# A nanobody against a DinB-like domain-containing protein

The surface covered by the binder lay across several helices, a short stretch of strand and a neighboring loop of a DinB-like domain-containing protein from a Vulcanimicrobiota bacterium. It mixed aliphatic and aromatic side chains with charged ones.

Target sequence: MSAARARARRYGLRVVFADLGDWAACELLAEYDARNREIRVNRRVAGSLRGTELRRFVDLAVAHELYHHREAIGEVRRLEKRSEREAAADAFALTVVALQ

Starting nanobody (VHH): QVQLQESGGGLVEAGGSLRLSCLGSGLISIMYARGWFRQAPGKEREFVASIILSVDSTNYADSVKGRFTISRDNAKNTVYLQMSSLKPEDTAVYYCAGADVSRGRVWGQGTQVTVSS

Folding the sequences together gives this model.
């Protein structure tokens, strides 16, 4: 189990694969659902990947959405602009994946 | 905010090659795909190629497979479309596309590619 998925599990979040639309049209790659305590990874995108690329995509997606859970529970400060929050989530995801 | 600008279009003879560039500015999430679309006169805009930024996974329309290659240069915030073995049917305005986390899908202004016979 990757570090990202293990972290999500410790927060009590489920990681599921779901159809979030056509990724080629820049639709969702993943999403965090606070209500259901889920991180949903787009099955269409994952289905187009394999091996190392699939693992890296899933790990980055899970870590990115986990950051939004951390915002929701007050573990990290919620920045004012949405673009800043997404940048912080990306930075967190890259850090988690790099540490393996 | 993400802004996209295409360059590199022009007139080229059939069988020739051309490289399009898509310069991005603003914050571009690693979780988003970048892509190329094209629109010929009197036709709908159609998908050409895409790349998932986090893993460099590529996808192509059947009509361009083996002839076009999408790539990226992270240091320049740029996505490329290398076009080879060009045909008159490839004549179109080429648009790059991406996502802005706050605004949804973002399009460039387009660059004209004309392939003469």
């Amino acid at each position: 189990m990757s570090a990202a998925r293990a972290r999500a599990r410790r927060y009590g979040l489920r990681v599921v694969f779901a159809d979030l639309g056509d990724w080629a049209a820049c639709e969702l790659l993943a999403e965090y659902d606070a209500r259901n305590r889920e991180i949903r990874v787009n099955r269409r995108v994952a289905g187009s990947l394999r091996g190392t690329e699939l693992r890296r995509f899933v790990d980055l997606a899970v870590a990115h959405e986990l950051y939004h859970h951390r915002e929701a529970i007050g573990e990290v400060r919620r920045l004012e602009k949405r673009s800043e929050r997404e940048a912080a989530a990306d930075a967190f995801a890259l850090t988690v994946v790099a540490l393996q | 905010q993400v802004q996209l600008q295409e360059s590199g279009g022009g007139l080229v003879e059939a069988g020739g090659s051309l490289r399009l560039s898509c310069l991005g500015s603003g914050l571009i999430s690693i979780m988003y795909a970048r892509g190329w679309f094209r629109q010929a006169p009197g036709k709908e805009r159609e998908f050409v190629a895409s790349i998932i930024l986090s893993v460099d996974s590529t996808n192509y329309a059947d009509s361009v497979k083996g002839r076009f290659t999408i790539s990226r240069d992270n240091a320049k915030n740029t996505v490329y479309l290398q076009m080879s073995s060009l045909k008159p049917e490839d004549t179109a305005v080429y648009y790059c596309a991406g996502a802005d986390v706050s605004r949804g899908r973002v399009w460039g202004q387009g660059t004209q590619v004309t392939v003469s016979s």

Every structure here was predicted, and every verdict on binding was computed from those models rather than measured. Residues are numbered sequentially along each chain, not by an antibody scheme. Each step was made from the working design, the best up to that point, and compared with it.

## The three CDR loops

The first step changed Ser54 to Gly in CDR2, and the variant ranked about the same. The starting nanobody could not be placed reliably on the target, whereas the variant was modelled with a backbone hydrogen bond from Gly54 to target Arg56. That bond brought no evident advantage, and serine stayed.

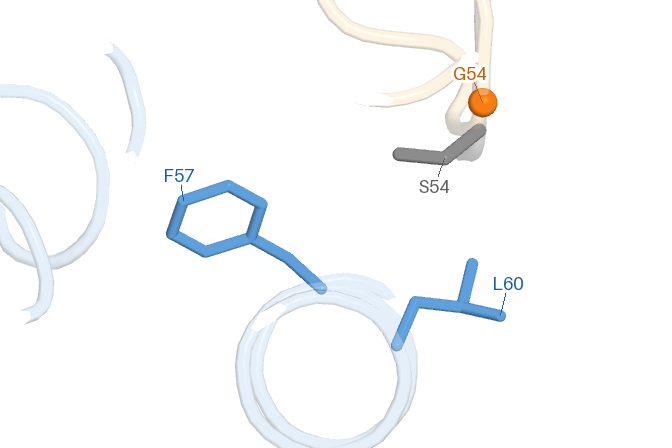
Ser54 to Gly near target Phe57 and Leu60, with the old side chain gray, the new one orange and target residues blue. Here and below, any dashes link polar atoms that lie close in one sampled model; the description keeps to bonds found in a majority of the models.

Met31 to Ile, Ser57 to Asn and Arg105 to Phe, one mutation in each CDR, were together predicted to impair binding. Neither design settled into a dependable position, so contacts could not explain the decline. None of the three was kept.

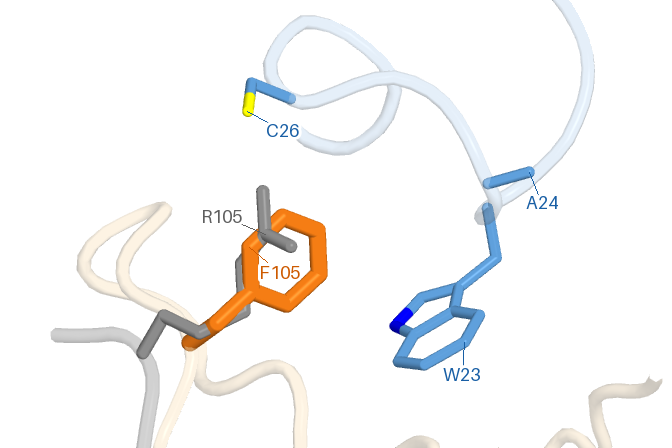
Arg105 to Phe near target Trp23, Ala24 and Cys26, with the old binder laid onto the new pose.

With Ala99 to Pro in CDR3, the nanobody ranked better. It now took up a defined position, with Pro99 against Cys26 in the target's loop. Proline restricts the backbone and offers a small nonpolar ring, so it may have both steadied CDR3 and suited the cysteine. This variant became the working design.

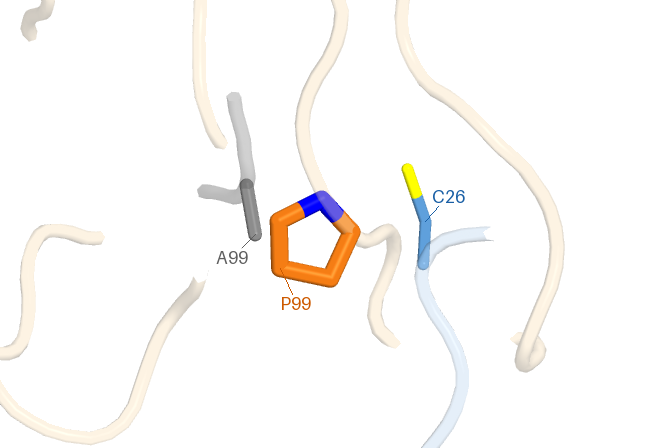
Ala99 to Pro beside target Cys26.

Changing Ser29 to Lys, Ile30 to Arg and Met31 to Asn in CDR1 was predicted to be severely damaging. In the working design, Ser29 and the backbone of Ile30 hydrogen-bonded to target Asp90, and Ile30 rested against target Leu60, Asp90 and Leu94. Met31 lay among target Phe57, Leu60, Ala61 and His64. The variant had no reliable placement, plausibly because charged and polar groups suited this largely nonpolar patch poorly, although no single mutation could be blamed.

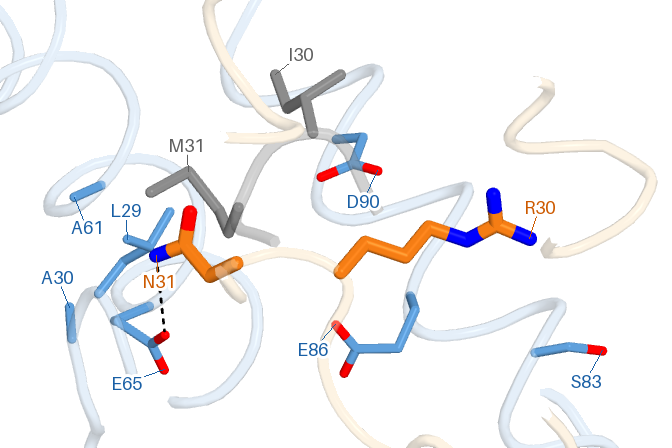
Met31 to Asn and Ile30 to Arg amid target residues including Ala61, Glu65, Glu86 and Asp90.

## The target loop from Trp23 to Cys26

The binder mutation Pro99 to Asp ranked far worse. The contact with target Cys26 disappeared along with any well-defined binding position. Like the original alanine, aspartate lacks proline's backbone constraint, and it probably added the cost of a charge in a partly enclosed space.

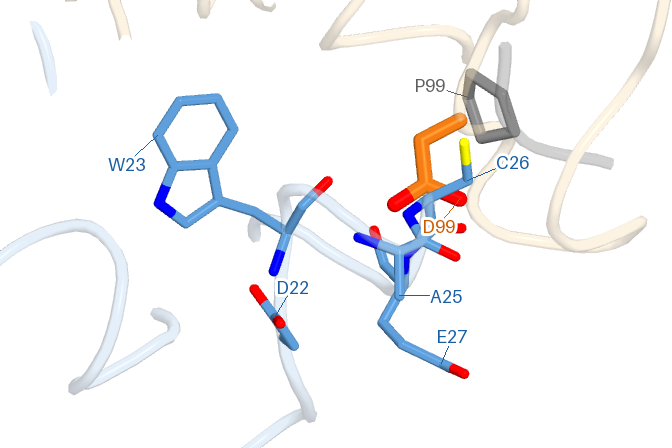
Pro99 to Asp near target Asp22, Cys26 and Glu27, with the variant laid onto the earlier design's pose.

A nanobody carrying Arg105 to Thr in CDR3 was expected to be a much weaker binder. Arg105 had lain along target Ala25 and Cys26 and hydrogen-bonded to the backbone of Ala25. With threonine, the complex could no longer be modelled with confidence. The short, branched side chain presumably could not span that distance, and arginine was retained.

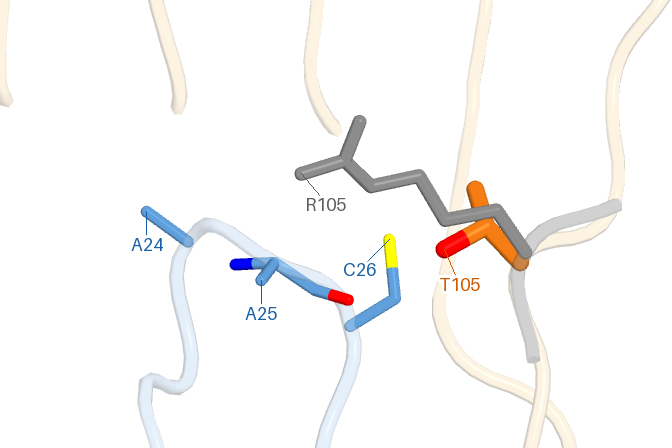
Arg105 to Thr near target Ala24, Ala25 and Cys26, with the variant superposed on the earlier pose.

Arg34 to Met, in CDR1, was predicted to improve binding. The arginine had made no consistent contact, and methionine only grazed target Cys26. Elsewhere, binder Leu27 shifted from target Arg82 and Glu86 to Ala87, and binder Arg103 left target Leu28. These contacts did not clearly explain the gain, though removing an unpaired charge beside the interface may have helped. Met34 was carried forward.

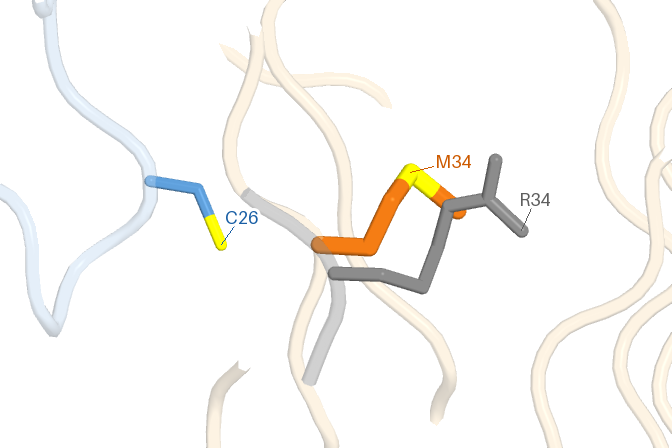
Arg34 to Met beside target Cys26.

In CDR2, Ser50 to Phe ranked far worse. Serine had sat just within reach of target Trp23 and Ala24, whereas phenylalanine pressed against Trp23. Binder Leu27 also gained contacts with target Ser83 and Glu86, and binder Ile52 with target Leu49. The added contacts did not account for the result, but the ring may have been too large to let the loop sit comfortably.

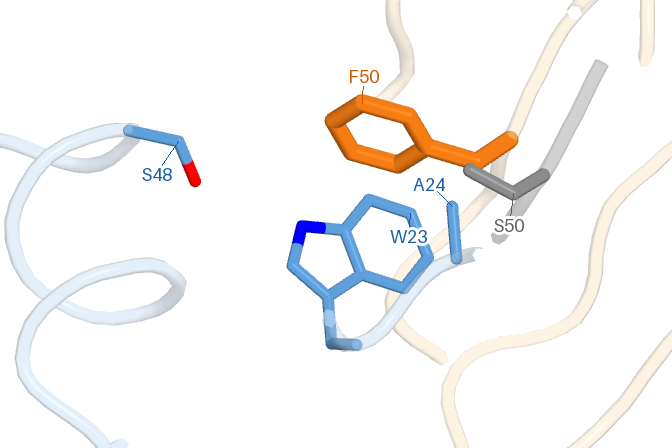
Ser50 to Phe with target Trp23, Ala24 and Ser48.

At the same position, Ser50 to Asp was predicted to impair binding. Aspartate also met target Trp23, as did binder Ala33, and binder Ile52 again reached target Leu49. A carboxylate is larger than a hydroxyl and more costly to remove from water, which could explain a poor match with this nonpolar spot. Ser50 stayed.

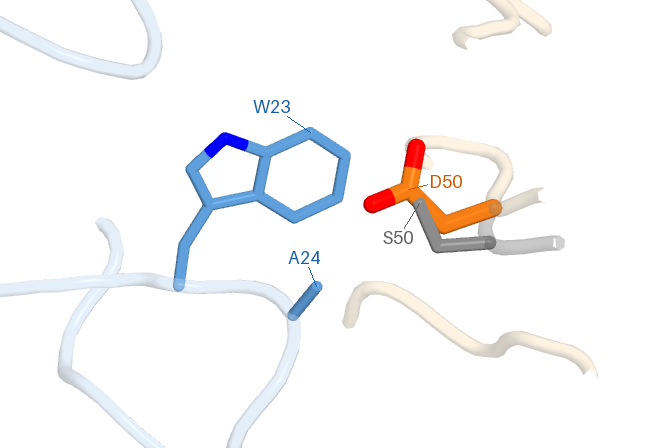
Ser50 to Asp with target Trp23 and Ala24.

## CDR2 and the surface around target Leu49

The combination of Ser54 to Thr and Ser57 to Arg in CDR2 with Ser102 to Lys in CDR3 was predicted to be advantageous. Both CDR2 serines had only skimmed the surface. Thr54 now rested on target Phe57 and Leu60, while Arg57 stretched across target Trp23 and Leu49, hydrogen-bonded to the backbone of Ser48 and formed a salt bridge with Glu53. Binder position 102 made no lasting contact before or after.

Binder Ala33, Ser50 and Val55 gained contacts with target Cys26, Ala24 and Glu53, respectively, while binder Met31 drew away from target Phe57 and Leu60. Fuller packing by CDR2 was a plausible cause of the gain, but the mutations were not separated. All three entered the working design.

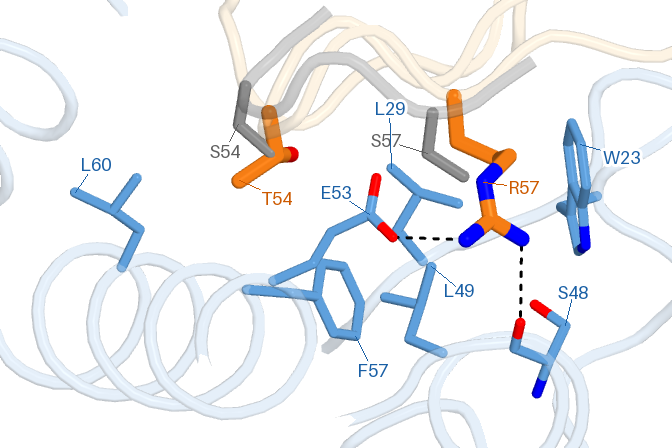
Ser57 to Arg and Ser54 to Thr among target residues including Trp23, Leu49, Glu53, Phe57 and Leu60.

When Ala33 to Pro, Arg57 to Leu and Pro99 to Leu were made together, the nanobody ranked far worse. Pro33 in CDR1 kept target Cys26 and Leu29 but lost Trp23. Leu57 touched target Trp23, Ser48 and Leu49 without arginine's polar bonds, and Leu99 met target Leu28 where proline had brushed Cys26. Binder Thr54 also lost target Phe57. Renewed packing by binder Met31 and a hydrogen bond from binder Tyr32 to target Glu86 did not compensate, and the share of each mutation remained unknown.

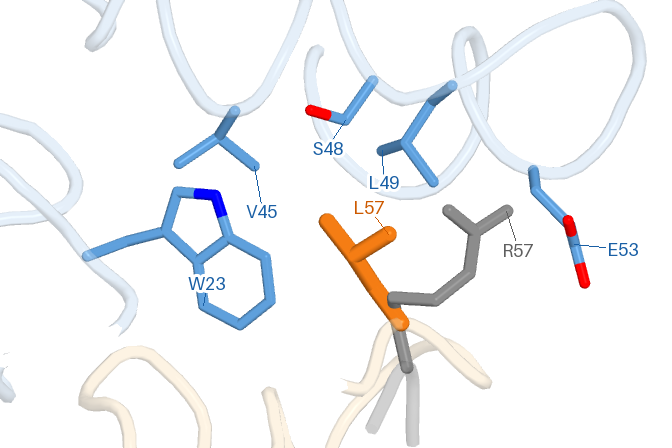
Arg57 to Leu with target Trp23, Val45, Ser48, Leu49 and Glu53.

The single binder mutation Arg57 to Lys was predicted to be tolerated, leaving the ranking about level. Lysine kept only the contact with target Leu49, and small contact shifts occurred in all three CDRs. The modelled salt bridge and hydrogen bond therefore seemed dispensable, at least when a long, positive side chain remained. The working design kept arginine.

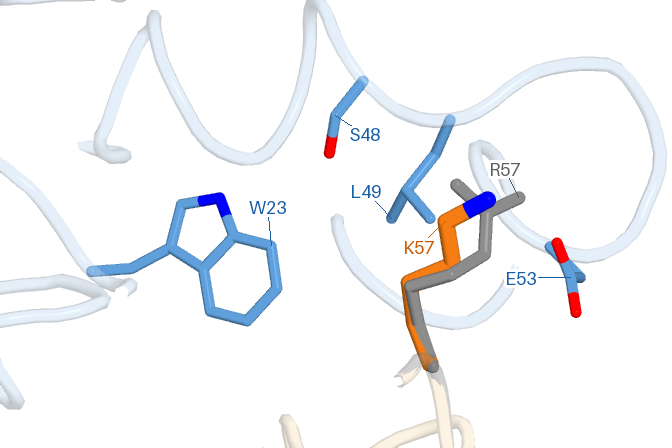
Arg57 to Lys with target Trp23, Ser48, Leu49 and Glu53.

## CDR1 and the target helices

On its own, Met31 to Asn was expected to give a much weaker binder. Methionine had lain against target Ala61 and His64, while asparagine kept His64 and hydrogen-bonded to target Glu65. Binder Ala33 lost target Cys26 and binder Thr54 traded target Phe57 for a backbone hydrogen bond to Arg56, as the nanobody framework met target Ala24 and Ala25. The new polar bonds were apparently a poor exchange for methionine's flexible, nonpolar chain.

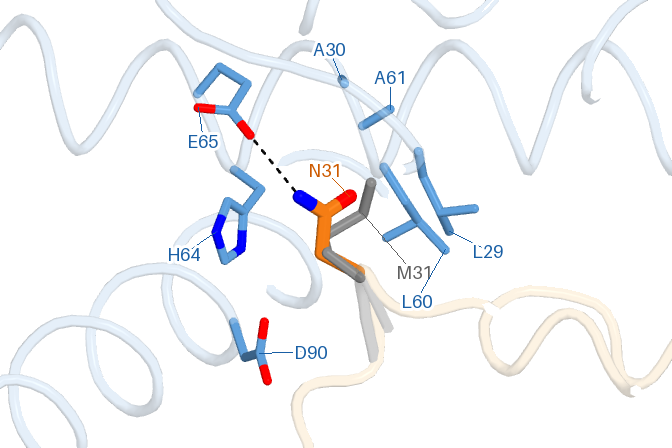
Met31 to Asn among target residues including Leu60, Ala61, His64 and Glu65.

Next to it, Ile30 to Val was predicted to impair binding greatly. Valine preserved the backbone hydrogen bond and packing with target Asp90 but no longer reached target Leu60 or Leu94. Binder Ala33, Ser50 and Asn59 also lost contacts with target Leu29, Ala24 and Trp23, respectively. Isoleucine's extra carbon seemed necessary to bridge the two helical leucines, and perhaps to seat the rest of the nanobody.

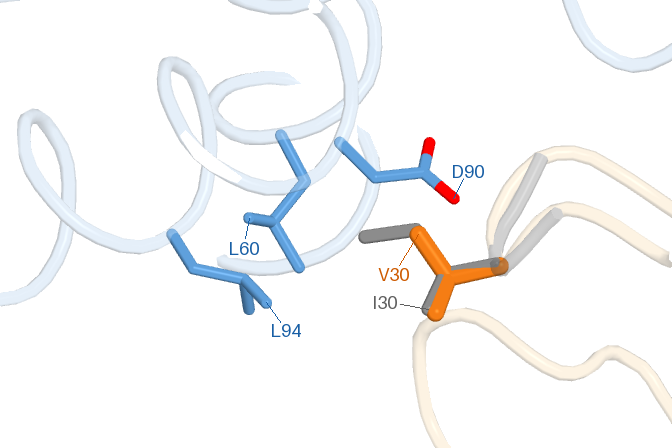
Ile30 to Val with target Leu60, Asp90 and Leu94.

## Across the binding face

A step combining Thr54 to Tyr in CDR2 with Val101 to Trp and Arg105 to Met in CDR3 ranked far worse. Previously, Thr54 had met target Phe57 and Leu60, Val101 had brushed target Arg82, and Arg105 had bonded to the target loop. The variant found no convincing position. Crowding by the rings or loss of arginine's hydrogen bond could each have contributed.

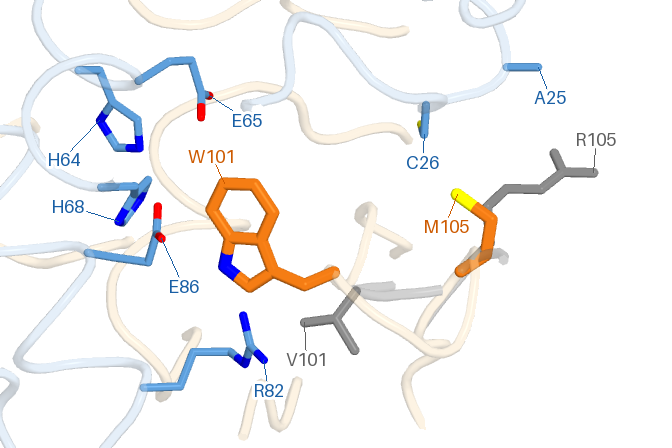
Val101 to Trp and Arg105 to Met near target Ala25, Cys26, His68 and Arg82, with the variant laid onto the earlier pose.

Ser50 to Ile in CDR2 was predicted to be highly damaging. Serine by now sat against target Ala24, and with isoleucine the nanobody could not be placed reliably. Aromatic, acidic and aliphatic replacements had all ranked lower, suggesting room for only a small side chain.

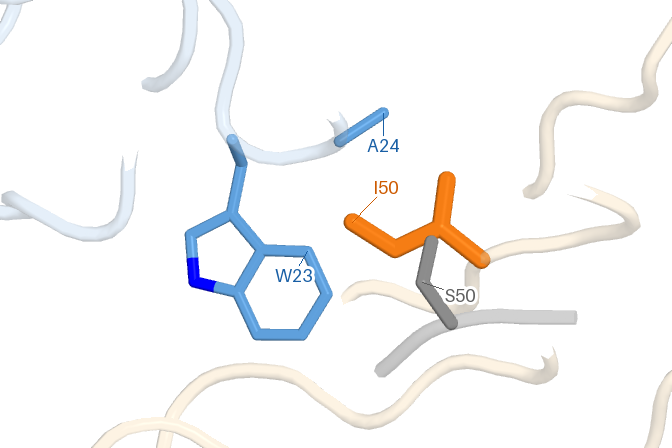
Ser50 to Ile with target Trp23 and Ala24.

Gly35 to Asp, Arg57 to Gly and Arg103 to Tyr, spread over the three CDRs, were expected to yield a far weaker binder. Gly35 had lightly touched target Cys26, Arg57 had spanned target Trp23 and Leu49, and Arg103 had leaned on target Leu20. No trustworthy arrangement remained. An acid beside the target loop and the loss of a long CDR2 side chain were both possible causes.

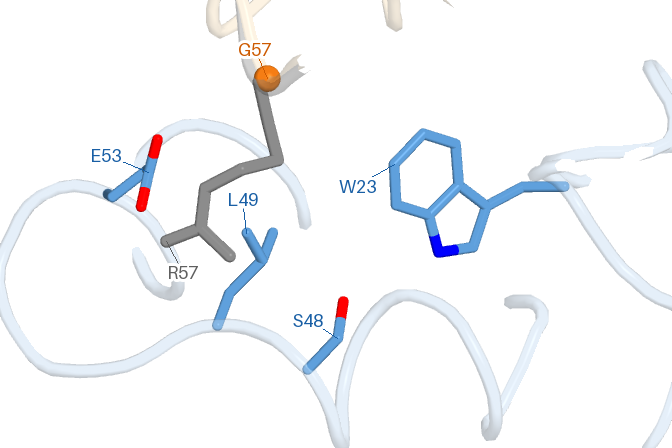
Arg57 to Gly near target Trp23, Ser48, Leu49 and Glu53, with the variant superposed on the earlier pose.

Tyr32 to Phe in CDR1 left the ranking essentially unchanged. Either ring made only glancing contact with target Leu29, so the hydroxyl appeared to matter little. Binder Phe47 and Ala97 gained contacts with the target loop, while binder Arg103 approached the like-charged target Arg40. Tyrosine was retained.

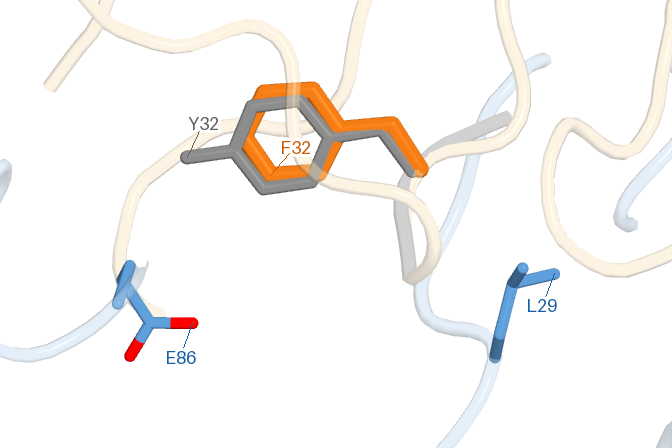
Tyr32 to Phe with target Leu29 and Glu86.

## The whole interface

The best design carried Arg34 to Met, Ser54 to Thr, Ser57 to Arg, Ala99 to Pro and Ser102 to Lys. It ranked far better than the start, and its interface was predicted with moderate confidence.

Final sequence: QVQLQESGGGLVEAGGSLRLSCLGSGLISIMYAMGWFRQAPGKEREFVASIILTVDRTNYADSVKGRFTISRDNAKNTVYLQMSSLKPEDTAVYYCAGPDVKRGRVWGQGTQVTVSS

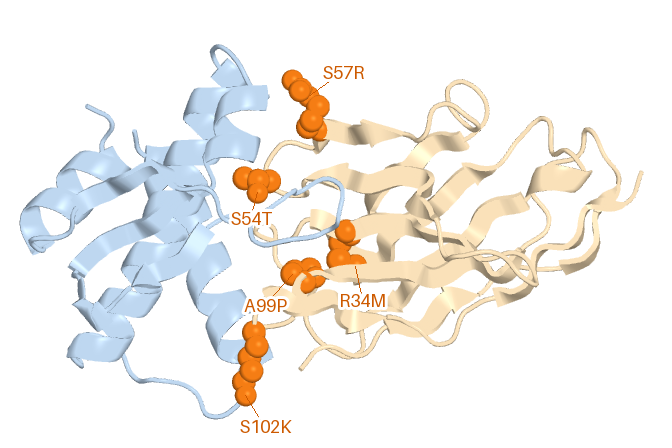
The final complex, with the target pale blue, the binder pale orange and side chains that differ from the start as orange spheres.

Against the target helices, the predictions favored nonpolar CDR1 side chains of sufficient length: Ile30 reaching target Leu60 and Leu94, and Met31 against target Ala61 and His64. Binder Ser29 and the Ile30 backbone supplied hydrogen bonds to target Asp90. Along the target loop, the preferred binder residues were a small Ser50, a rigid Pro99, an uncharged Met34 and an Arg105 able to reach the backbone. In CDR2, Thr54 together with a long, positive residue at position 57, arginine or lysine, suited the surface around target Leu49 and Phe57.

The predictions argued against shortening binder Ile30 or Arg105, making position 31 polar, enlarging Ser50 or placing an acid at position 50 or 99. Extra contacts alone did not make a design rank better when a side chain's size or polarity seemed ill suited to its place.